# Fitting a nanobody to a helix-turn-helix regulator

The starting design is a nanobody that sits against a mostly helical face of its target, a helix-turn-helix transcriptional regulator from Actinomycetes.

Target: MEFFPSPDRRDDRPTVEKLVFDREERTSRREGNLEVSDQVGGPRPSGDVTYAQAVARQMFDRIADKWALLVVYRLGEGRLRFSELHSRIEGISHKMLTQTLRGLERDGVLTRHVFPTSPPSVEYALTEPGRELLEAVSVICRWTERHLPHIESARLGFDAAHQPGLTSP

Starting nanobody: QVQLQESGGGLVQPGGSLRLSCAASGFTDDINVMRWYRQAPGEEREFVAFIIPIFGQTNYADSVKGRFTISRDNGKNTLYLQMNSLKPEDTAVYFCVAVDNLLQKSWGQGTQVTVSS

Folding the sequences together gives this model.
């Protein structure tokens, strides 16, 4: 099973991305990112469990971010240049990829490496915490694959009981 | 509980090759990811390679990319590390690691690789 389709793929089998992250019908949230602007700026409180919980919530929002997840997944294949990432993530804009990479770098999930070539080349690679984050994502994907028949049955039952259009908006 | 046993280490000249094996036993159905790490004397453990079967992904540290190949034999629960073009800086104890569905790590005992003239 391919969880994150390649742009060259012609197979239209459902992927884990379609099964887990296909939320297009929900109210679209343009932020799709973790915002720490709601928190006190400056140094993090020492030993504060509430602060660690707030950071963990931000990391859950990162995993739910379609673009950040795809970037982390593609870097699981190895260190990549910006153009390689752009070509391997169907539908991402240059601006969105730039923003996503900056957010992941800020969180310590990936590093940006500048090589002294002519012209200089830039590559991105997962950090050790970033590799561990990808492993956590793989657990969720395996859970989804294991329970796919149940999820499909539950959705069919729900949709049958809540037929679209029976309740006027 | 997963138990891991490495083998295939030894002494080799620069430019030589070795193939490390890691046999997994016990609750192997719970293994989600497998990795190789190494530790040189007086240094911290360093990531070498991983394989994530559900993604069909392999990944390598920059220092070994193009020289080392991680692979797995599904039928025997065995992880391999093929090491080619070995250098003195590859001298280390190599550890096999399995990561389960709860992200808990099980470590092998390690196997010594020594690359010297």
């Amino acid at each position: 099973m391919e969880f994150f389709p390649s742009p060259d793929r012609r197979d239209d089998r459902p992927t884990v991305e379609k099964l887990v992250f296909d939320r297009e019908e929900r109210t679209s949230r343009r932020e799709g990112n973790l915002e720490v602007s709601d928190q006190v700026g400056g140094p993090r409180p020492s030993g504060d469990v509430t602060y660690a919980q707030a950071v963990a919530r931000q990391m859950f929002d990162r995993i739910a971010d379609k673009w950040a997840l795809l970037v982390v997944y593609r870097l699981g294949e190895g260190r990549l240049r910006f153009s390689e990432l752009h070509s391997r993530i169907e539908g991402i804009s240059h601006k969105m990829l730039t923003q996503t990479l900056r957010g992941l770098e800020r969180d310590g999930v990936l590093t940006r490496h500048v090589f002294p070539t002519s012209p200089p080349s830039v590559e991105y690679a997962l950090t050790e915490p970033g590799r561990e984050l990808l492993e956590a994502v793989s657990v969720i994907c395996r859970w989804t694959e294991r329970h796919l028949p149940h999820i499909e049955s539950a959705r069919l039952g729900f949709d049958a009981a809540h037929q679209p259009g029976l309740t006027s908006p | 509980q997963v138990q891991l046993q490495e083998s295939g280490g030894g002494l080799v000249q620069p430019g030589g090759s070795l193939r490390l094996s890691c046999a997994a036993s016990g609750f192997t159905d719970d293994i989600n990811v497998m990795r190789w790490y190494r530790q040189a004397p007086g240094e911290e453990r360093e990531f070498v390679a991983f394989i994530i079967p559900i993604f069909g992904q392999t990944n390598y540290a920059d220092s070994v990319k193009g020289r080392f190949t991680i692979s797995r034999d599904n039928g025997k629960n065995t992880l391999y590390l093929q090491m080619n073009s070995l250098k003195p800086e590859d001298t280390a104890v190599y550890f096999c690691v399995a990561v389960d569905n709860l992200l808990q790590k099980s470590w092998g005992q390690g196997t010594q690789v020594t690359v010297s003239s």

In the binder's CDR2, F55 lies among target residues including Y73, L134 and V137. Binder R35 and K105 pair with target glutamates, while CDR1 and CDR3 both hydrogen-bond to target R142.

All structures and binding effects are computed, not measured. Numbering is sequential along each chain, and every mutation is made in the running best binder.

## Mutant 1

Problem: What follows from I to H at position 52, Q to Y at 57 and L to W at 103?

Solution: Predicted binding is much weaker. The original residues touch target L134, Y73 and A136, respectively. Added bulk or polarity may disturb that fit, but the mutant has no reliable pose to show how.

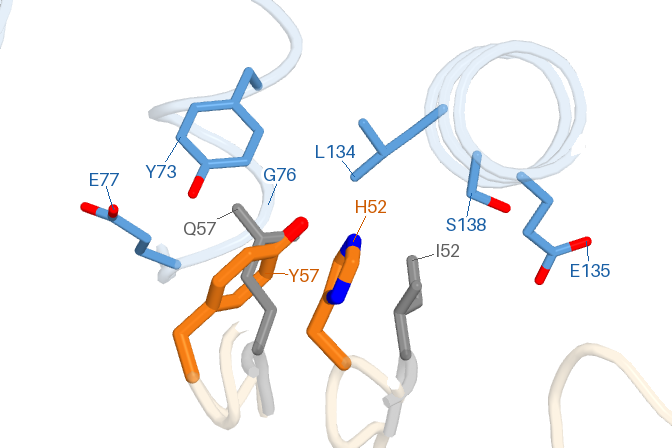
Y57 and H52 overlaid on the earlier pose near target Y73 and L134, with old side chains gray, new ones orange and target residues blue. Here and below, any dashes link polar atoms that lie close in one sampled model; the text counts only contacts that most of the models share.

## Mutant 2

Problem: How do R to H at position 35 and N to T at 59 fare?

Solution: Predicted binding is about the same, so the start remains the running best. Binder H35 trades salt bridges with target E128 and E135 for a hydrogen bond to E135, and T59 still bonds to the target's G76 backbone. These polar contacts may suffice.

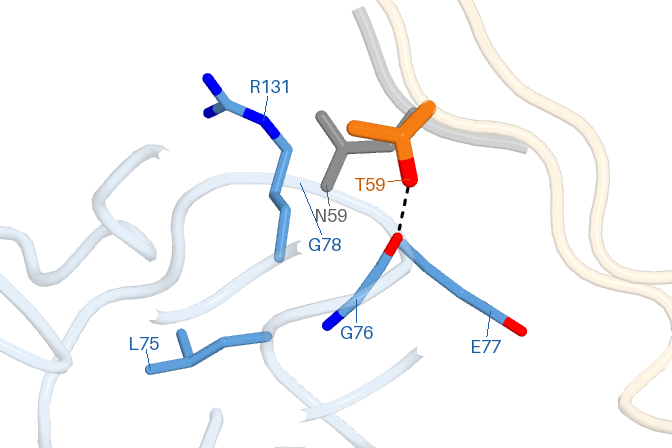
N to T at position 59, beside target L75 and G76.

## Mutant 3

Problem: What about I to Q at position 31, I to R at 54 and F to Q at 55?

Solution: This mutant is predicted to bind far more weakly and cannot be placed with confidence. Binder I54 and F55 normally cover target F3, L134, V137 and their neighbours, a greasy surface that probably suits polar replacements poorly.

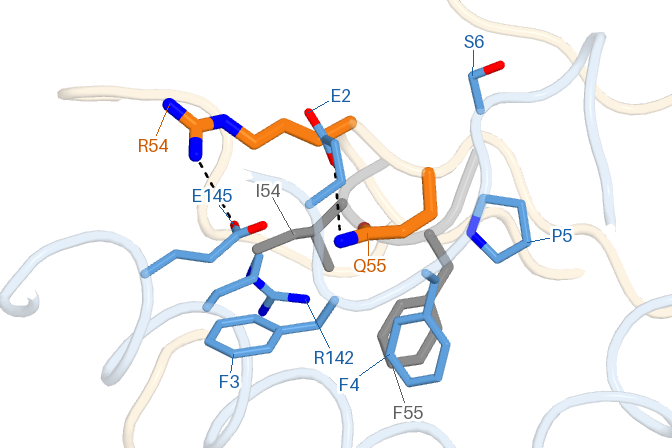
Binder Q55 and R54, with target F3, F4 and R142.

## Mutant 4

Problem: What happens with I to Y at position 31 and F to L at 55?

Solution: The pair is predicted to weaken binding, and its pose is uncertain. Leucine is hydrophobic but may not fill the ring's place beside target Y73 and L134. Replacing I31, whose backbone bonds to target R142, could also contribute.

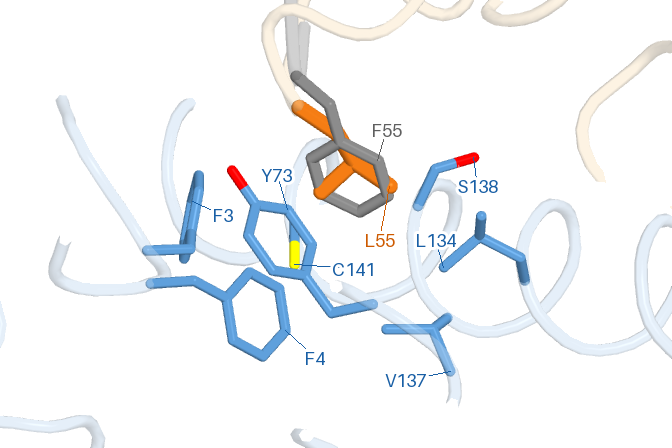
F to L at position 55, with target Y73, L134 and V137.

## Mutant 5

Problem: What comes of Q to I at position 57, T to L at 58 and L to M at 103?

Solution: Predicted binding hardly changes, and the mutations are not kept. Binder I57 loses a hydrogen bond to the target's Y73 backbone but still rests on Y73, G76 and E77. Binder M103 covers the same surface as leucine, so preserved packing may explain the tie.

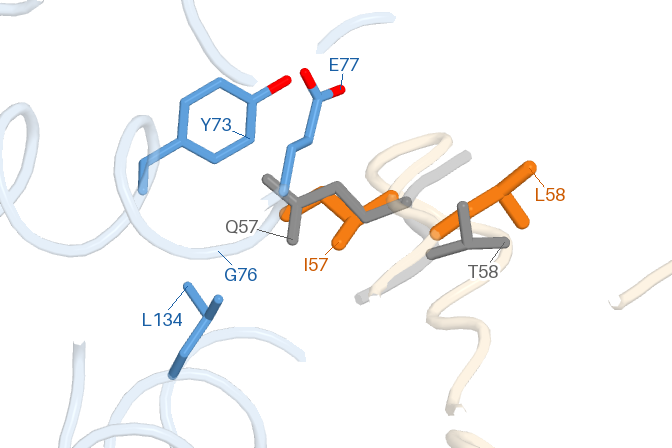
Binder I57 and L58, near target Y73, G76 and E77.

## Mutant 6

Problem: How does binding respond to D to G at position 29, F to Y at 55 and T to D at 58?

Solution: It is predicted to weaken sharply, and no dependable pose emerges. Tyrosine may force a hydroxyl into F55's hydrophobic site, or the new aspartate may repel nearby target E77.

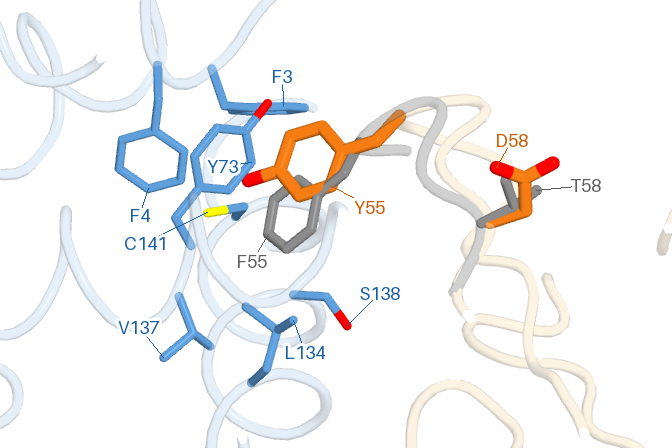
Binder Y55 and D58 overlaid on the earlier pose, with target Y73 and L134.

## Mutant 7

Problem: What results from R to N at position 35, N to T at 59 and K to N at 105?

Solution: Much weaker binding is predicted, with no trustworthy pose. The charges that pair with target E128, E132 and E135 are gone. Since mutant 2 tolerates T59 and the loss of R35, removing both positive charges together may be the difficulty.

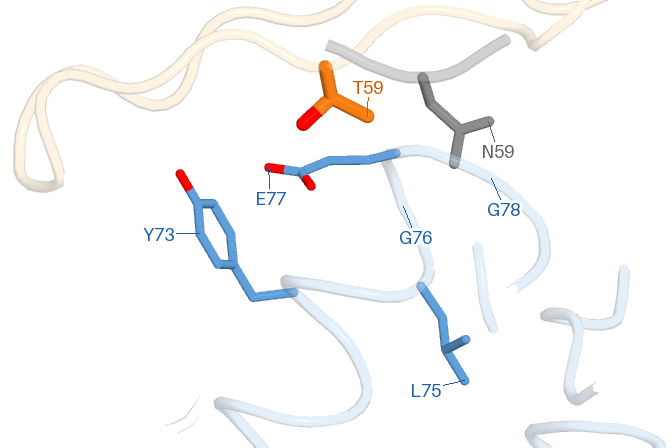
N to T at position 59, with target L75, G76 and E77.

## Mutant 8

Problem: What do F to S at position 55 and N to S at 101 do?

Solution: They are predicted to weaken binding greatly, leaving the pose unresolved. Serine is probably too small and polar to replace the ring against target L134 and V137, and binder N101's hydrogen bond to target R142 is also at risk.

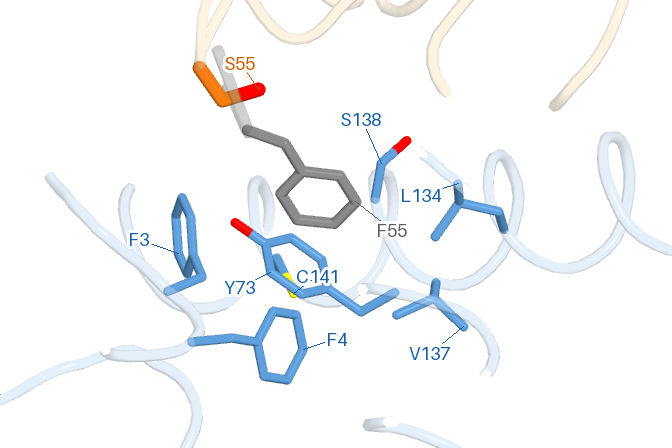
Binder S55 overlaid on the earlier pose, among target Y73, L134 and V137.

## Mutant 9

Problem: How do P to D at position 53, I to Y at 54 and N to D at 101 fare?

Solution: The mutant is predicted to bind more tightly and becomes the running best. Binder D101 replaces a hydrogen bond to target R142 with salt bridges to R142 and R146. Y54 leaves target F3 and S138 to lie against C141 and R142, while position 53 still makes no lasting contact. Charge pairing is a plausible cause, though no mutation is isolated.

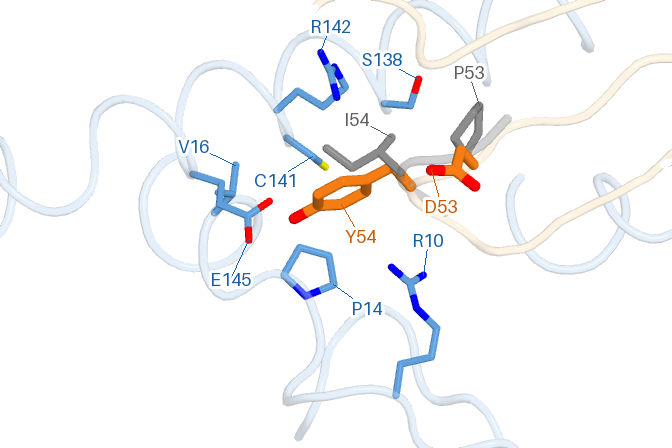
Binder Y54 and D53, with target C141, R142 and E145.

## Mutant 10

Problem: What follows from F to K at position 50 and D to I at 101?

Solution: Predicted binding is weaker, and the binder shifts. K50 exchanges packing against target R131 for a salt bridge to E135, while I101 touches target R142 without pairing charges. Binder D30 and D53 take over target R146 and R142, apparently without making up the loss.

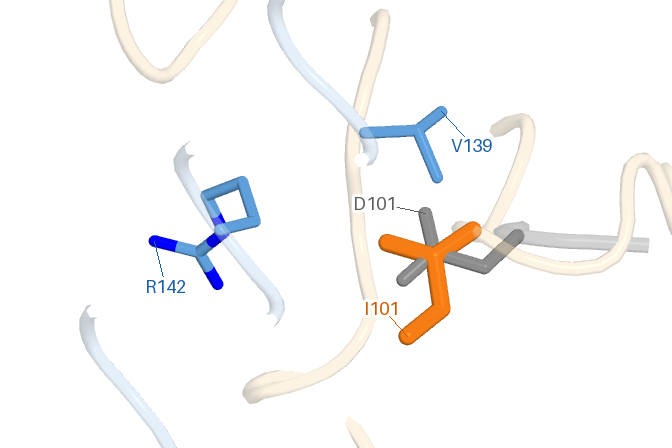
D to I at position 101 near target V139 and R142, with the old binder overlaid on the new pose.

## Mutant 11

Problem: What about F to I at position 50, Q to D at 57 and L to V at 103?

Solution: Predicted binding is far weaker, and the placement is unreliable. Shorter side chains may lose their reach to target R131, Y73 and A136, and D57 could repel target E77.

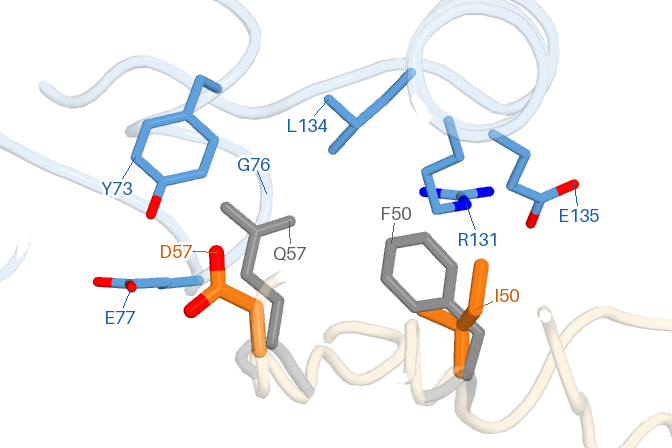
Binder D57 and I50 overlaid on the earlier pose, near target E77 and R131.

## Mutant 12

Problem: What happens with F to Y at position 50, T to L at 58 and D to K at 100?

Solution: The mutant is predicted to bind more weakly. Y50 stays on target R131 and adds a hydrogen bond to the G76 backbone, but binder D101 loses its salt bridges. Neighbouring K100, itself without a stable contact, may disturb them. Binder L58 only grazes the target, as threonine does.

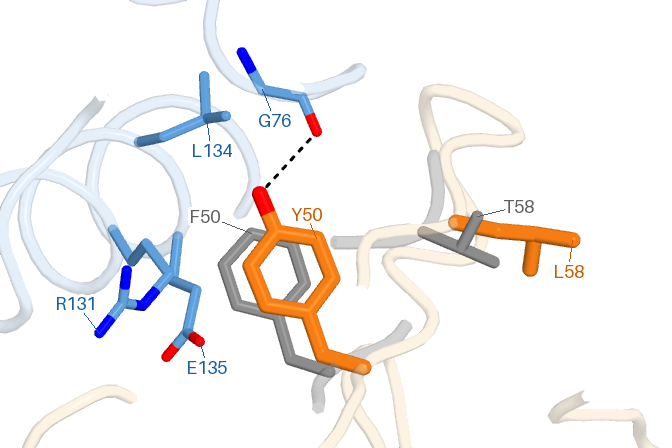
Binder Y50 and L58, with target G76 and R131.

## Mutant 13

Problem: What comes of D to K at position 29 and G to T at 56?

Solution: Predicted binding is essentially unchanged, so mutant 9 remains the running best. Binder D29 only brushes target R142 by this stage, and neither new residue holds a contact, so there is probably little to gain or lose.

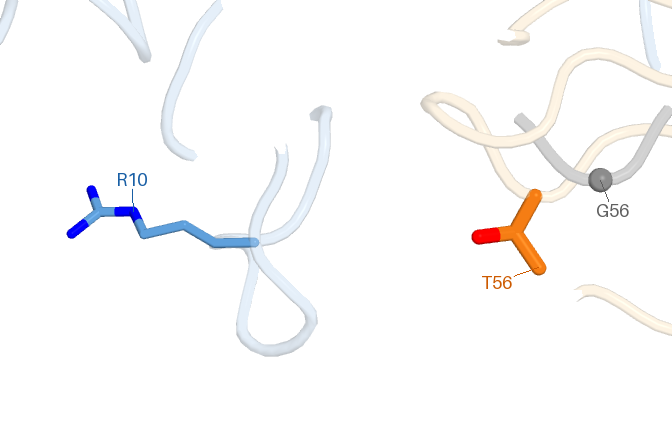
G to T at position 56, with target R10.

## Mutant 14

Problem: What do N to D at position 32 and V to I at 33 do?

Solution: They are predicted to strengthen binding, and both are carried forward. D32 trades a hydrogen bond with target S138 for a salt bridge with R142, and I33 rests on target E135 as valine does. Binder Y54 gains a hydrogen bond to target E145. The added charge, the larger hydrophobe or both could be responsible.

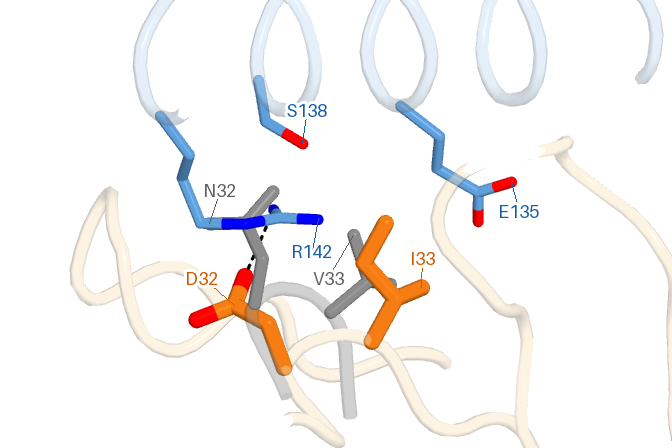
Binder I33 and D32, beside target E135, S138 and R142.

## Mutant 15

Problem: How do Y to I at position 54, Q to L at 57 and T to I at 58 fare?

Solution: Weaker binding is predicted. I54 still packs against target C141 and R142 but cannot hydrogen-bond to E145, and L57 loses touch with target Y73. Either loss may matter, while position 58 stays peripheral.

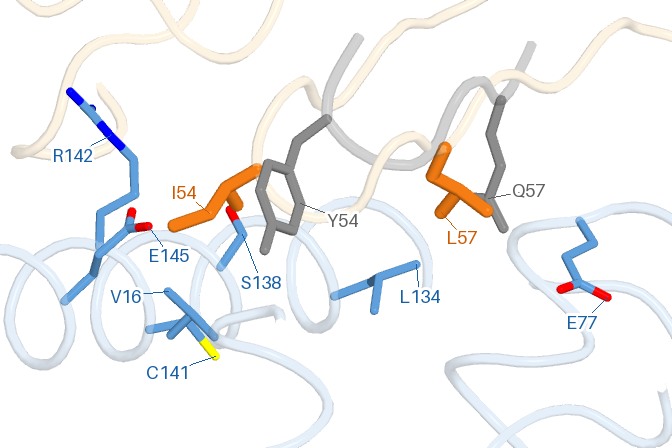
Binder I54 and L57, with target E77, R142 and E145.

## Mutant 16

Problem: What results from I to Y at position 33 and L to R at 103?

Solution: The mutant is predicted to bind much more weakly and has no convincing pose. Both original side chains lie against the target helix at E135, where a large ring or a long charged chain may not fit.

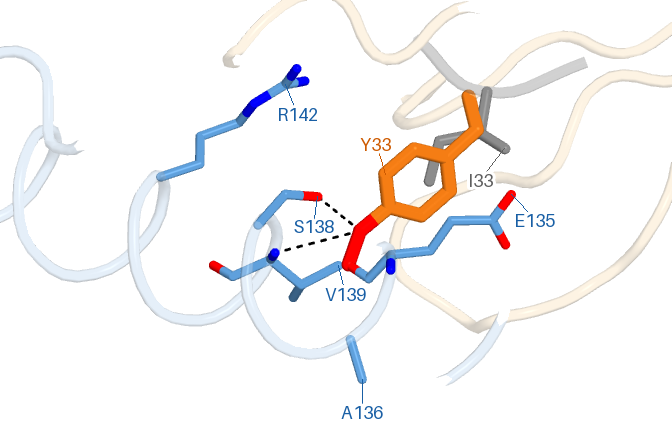
I to Y at position 33, with target E135, S138 and V139.

## Mutant 17

Problem: What follows from Q to I at position 57, L to G at 102 and K to L at 105?

Solution: Predicted binding is stronger, and this mutant becomes the running best. I57 keeps glutamine's packing against target Y73, G76 and E77 without its hydrogen bond, and position 102 still has no stable contact. Binder F50 and N59 gain packing on target E135 and G76, yet the salt bridges from binder K105 to target E132 and binder R35 to target E128 disappear. The contacts do not clearly explain the gain.

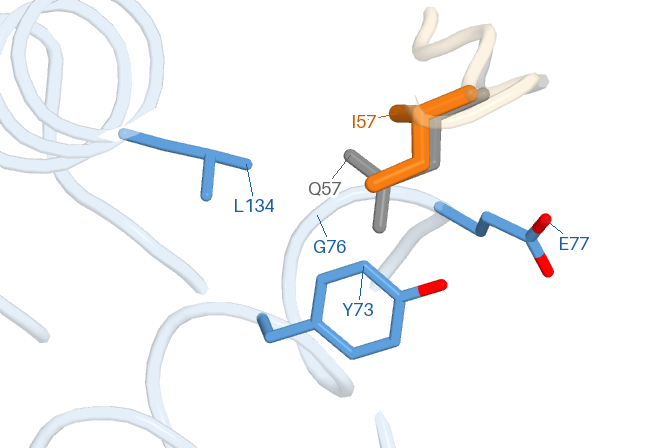
Q to I at position 57, beside target Y73, G76 and E77.

## What this target wants

Mutant 17 is the best overall and is predicted to bind far more tightly than the start. It carries D32, I33, D53, Y54, I57, D101, G102 and L105.

Final nanobody: QVQLQESGGGLVQPGGSLRLSCAASGFTDDIDIMRWYRQAPGEEREFVAFIIDYFGITNYADSVKGRFTISRDNGKNTLYLQMNSLKPEDTAVYFCVAVDDGLQLSWGQGTQVTVSS

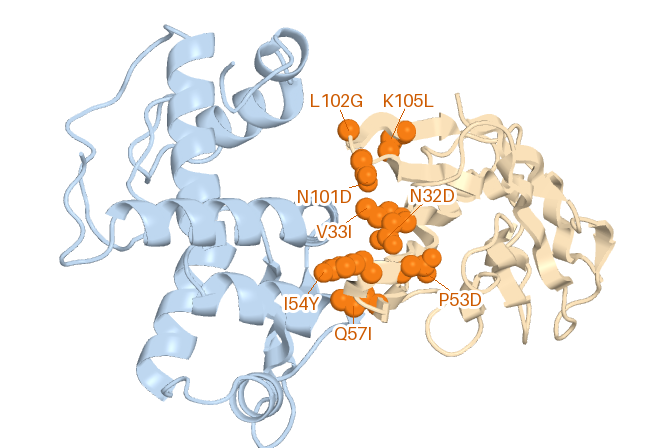
The final complex, with the target pale blue, the binder pale orange and side chains that differ from the start as orange spheres.

The predictions favor phenylalanine at binder position 55, against target Y73, L134, V137 and C141. Every mutant replacing it has weaker predicted binding, though each also carries other mutations. Around it, they favor aromatic rings at 50 and 54, isoleucine at 33, 52 and 57, and leucine or methionine at 103.

They also favor aspartates at binder positions 32 and 101, facing the target's R142 and R146 patch. Polar residues at binder positions 35 and 59 serve target E135 and the G76 backbone.

The combinations the predictions disfavor are those that disrupt D101's salt bridges or put very large side chains at 33 or 103. A new hydrogen bond or salt bridge is not enough reason to keep a mutation, since what the rest of the interface loses may outweigh it.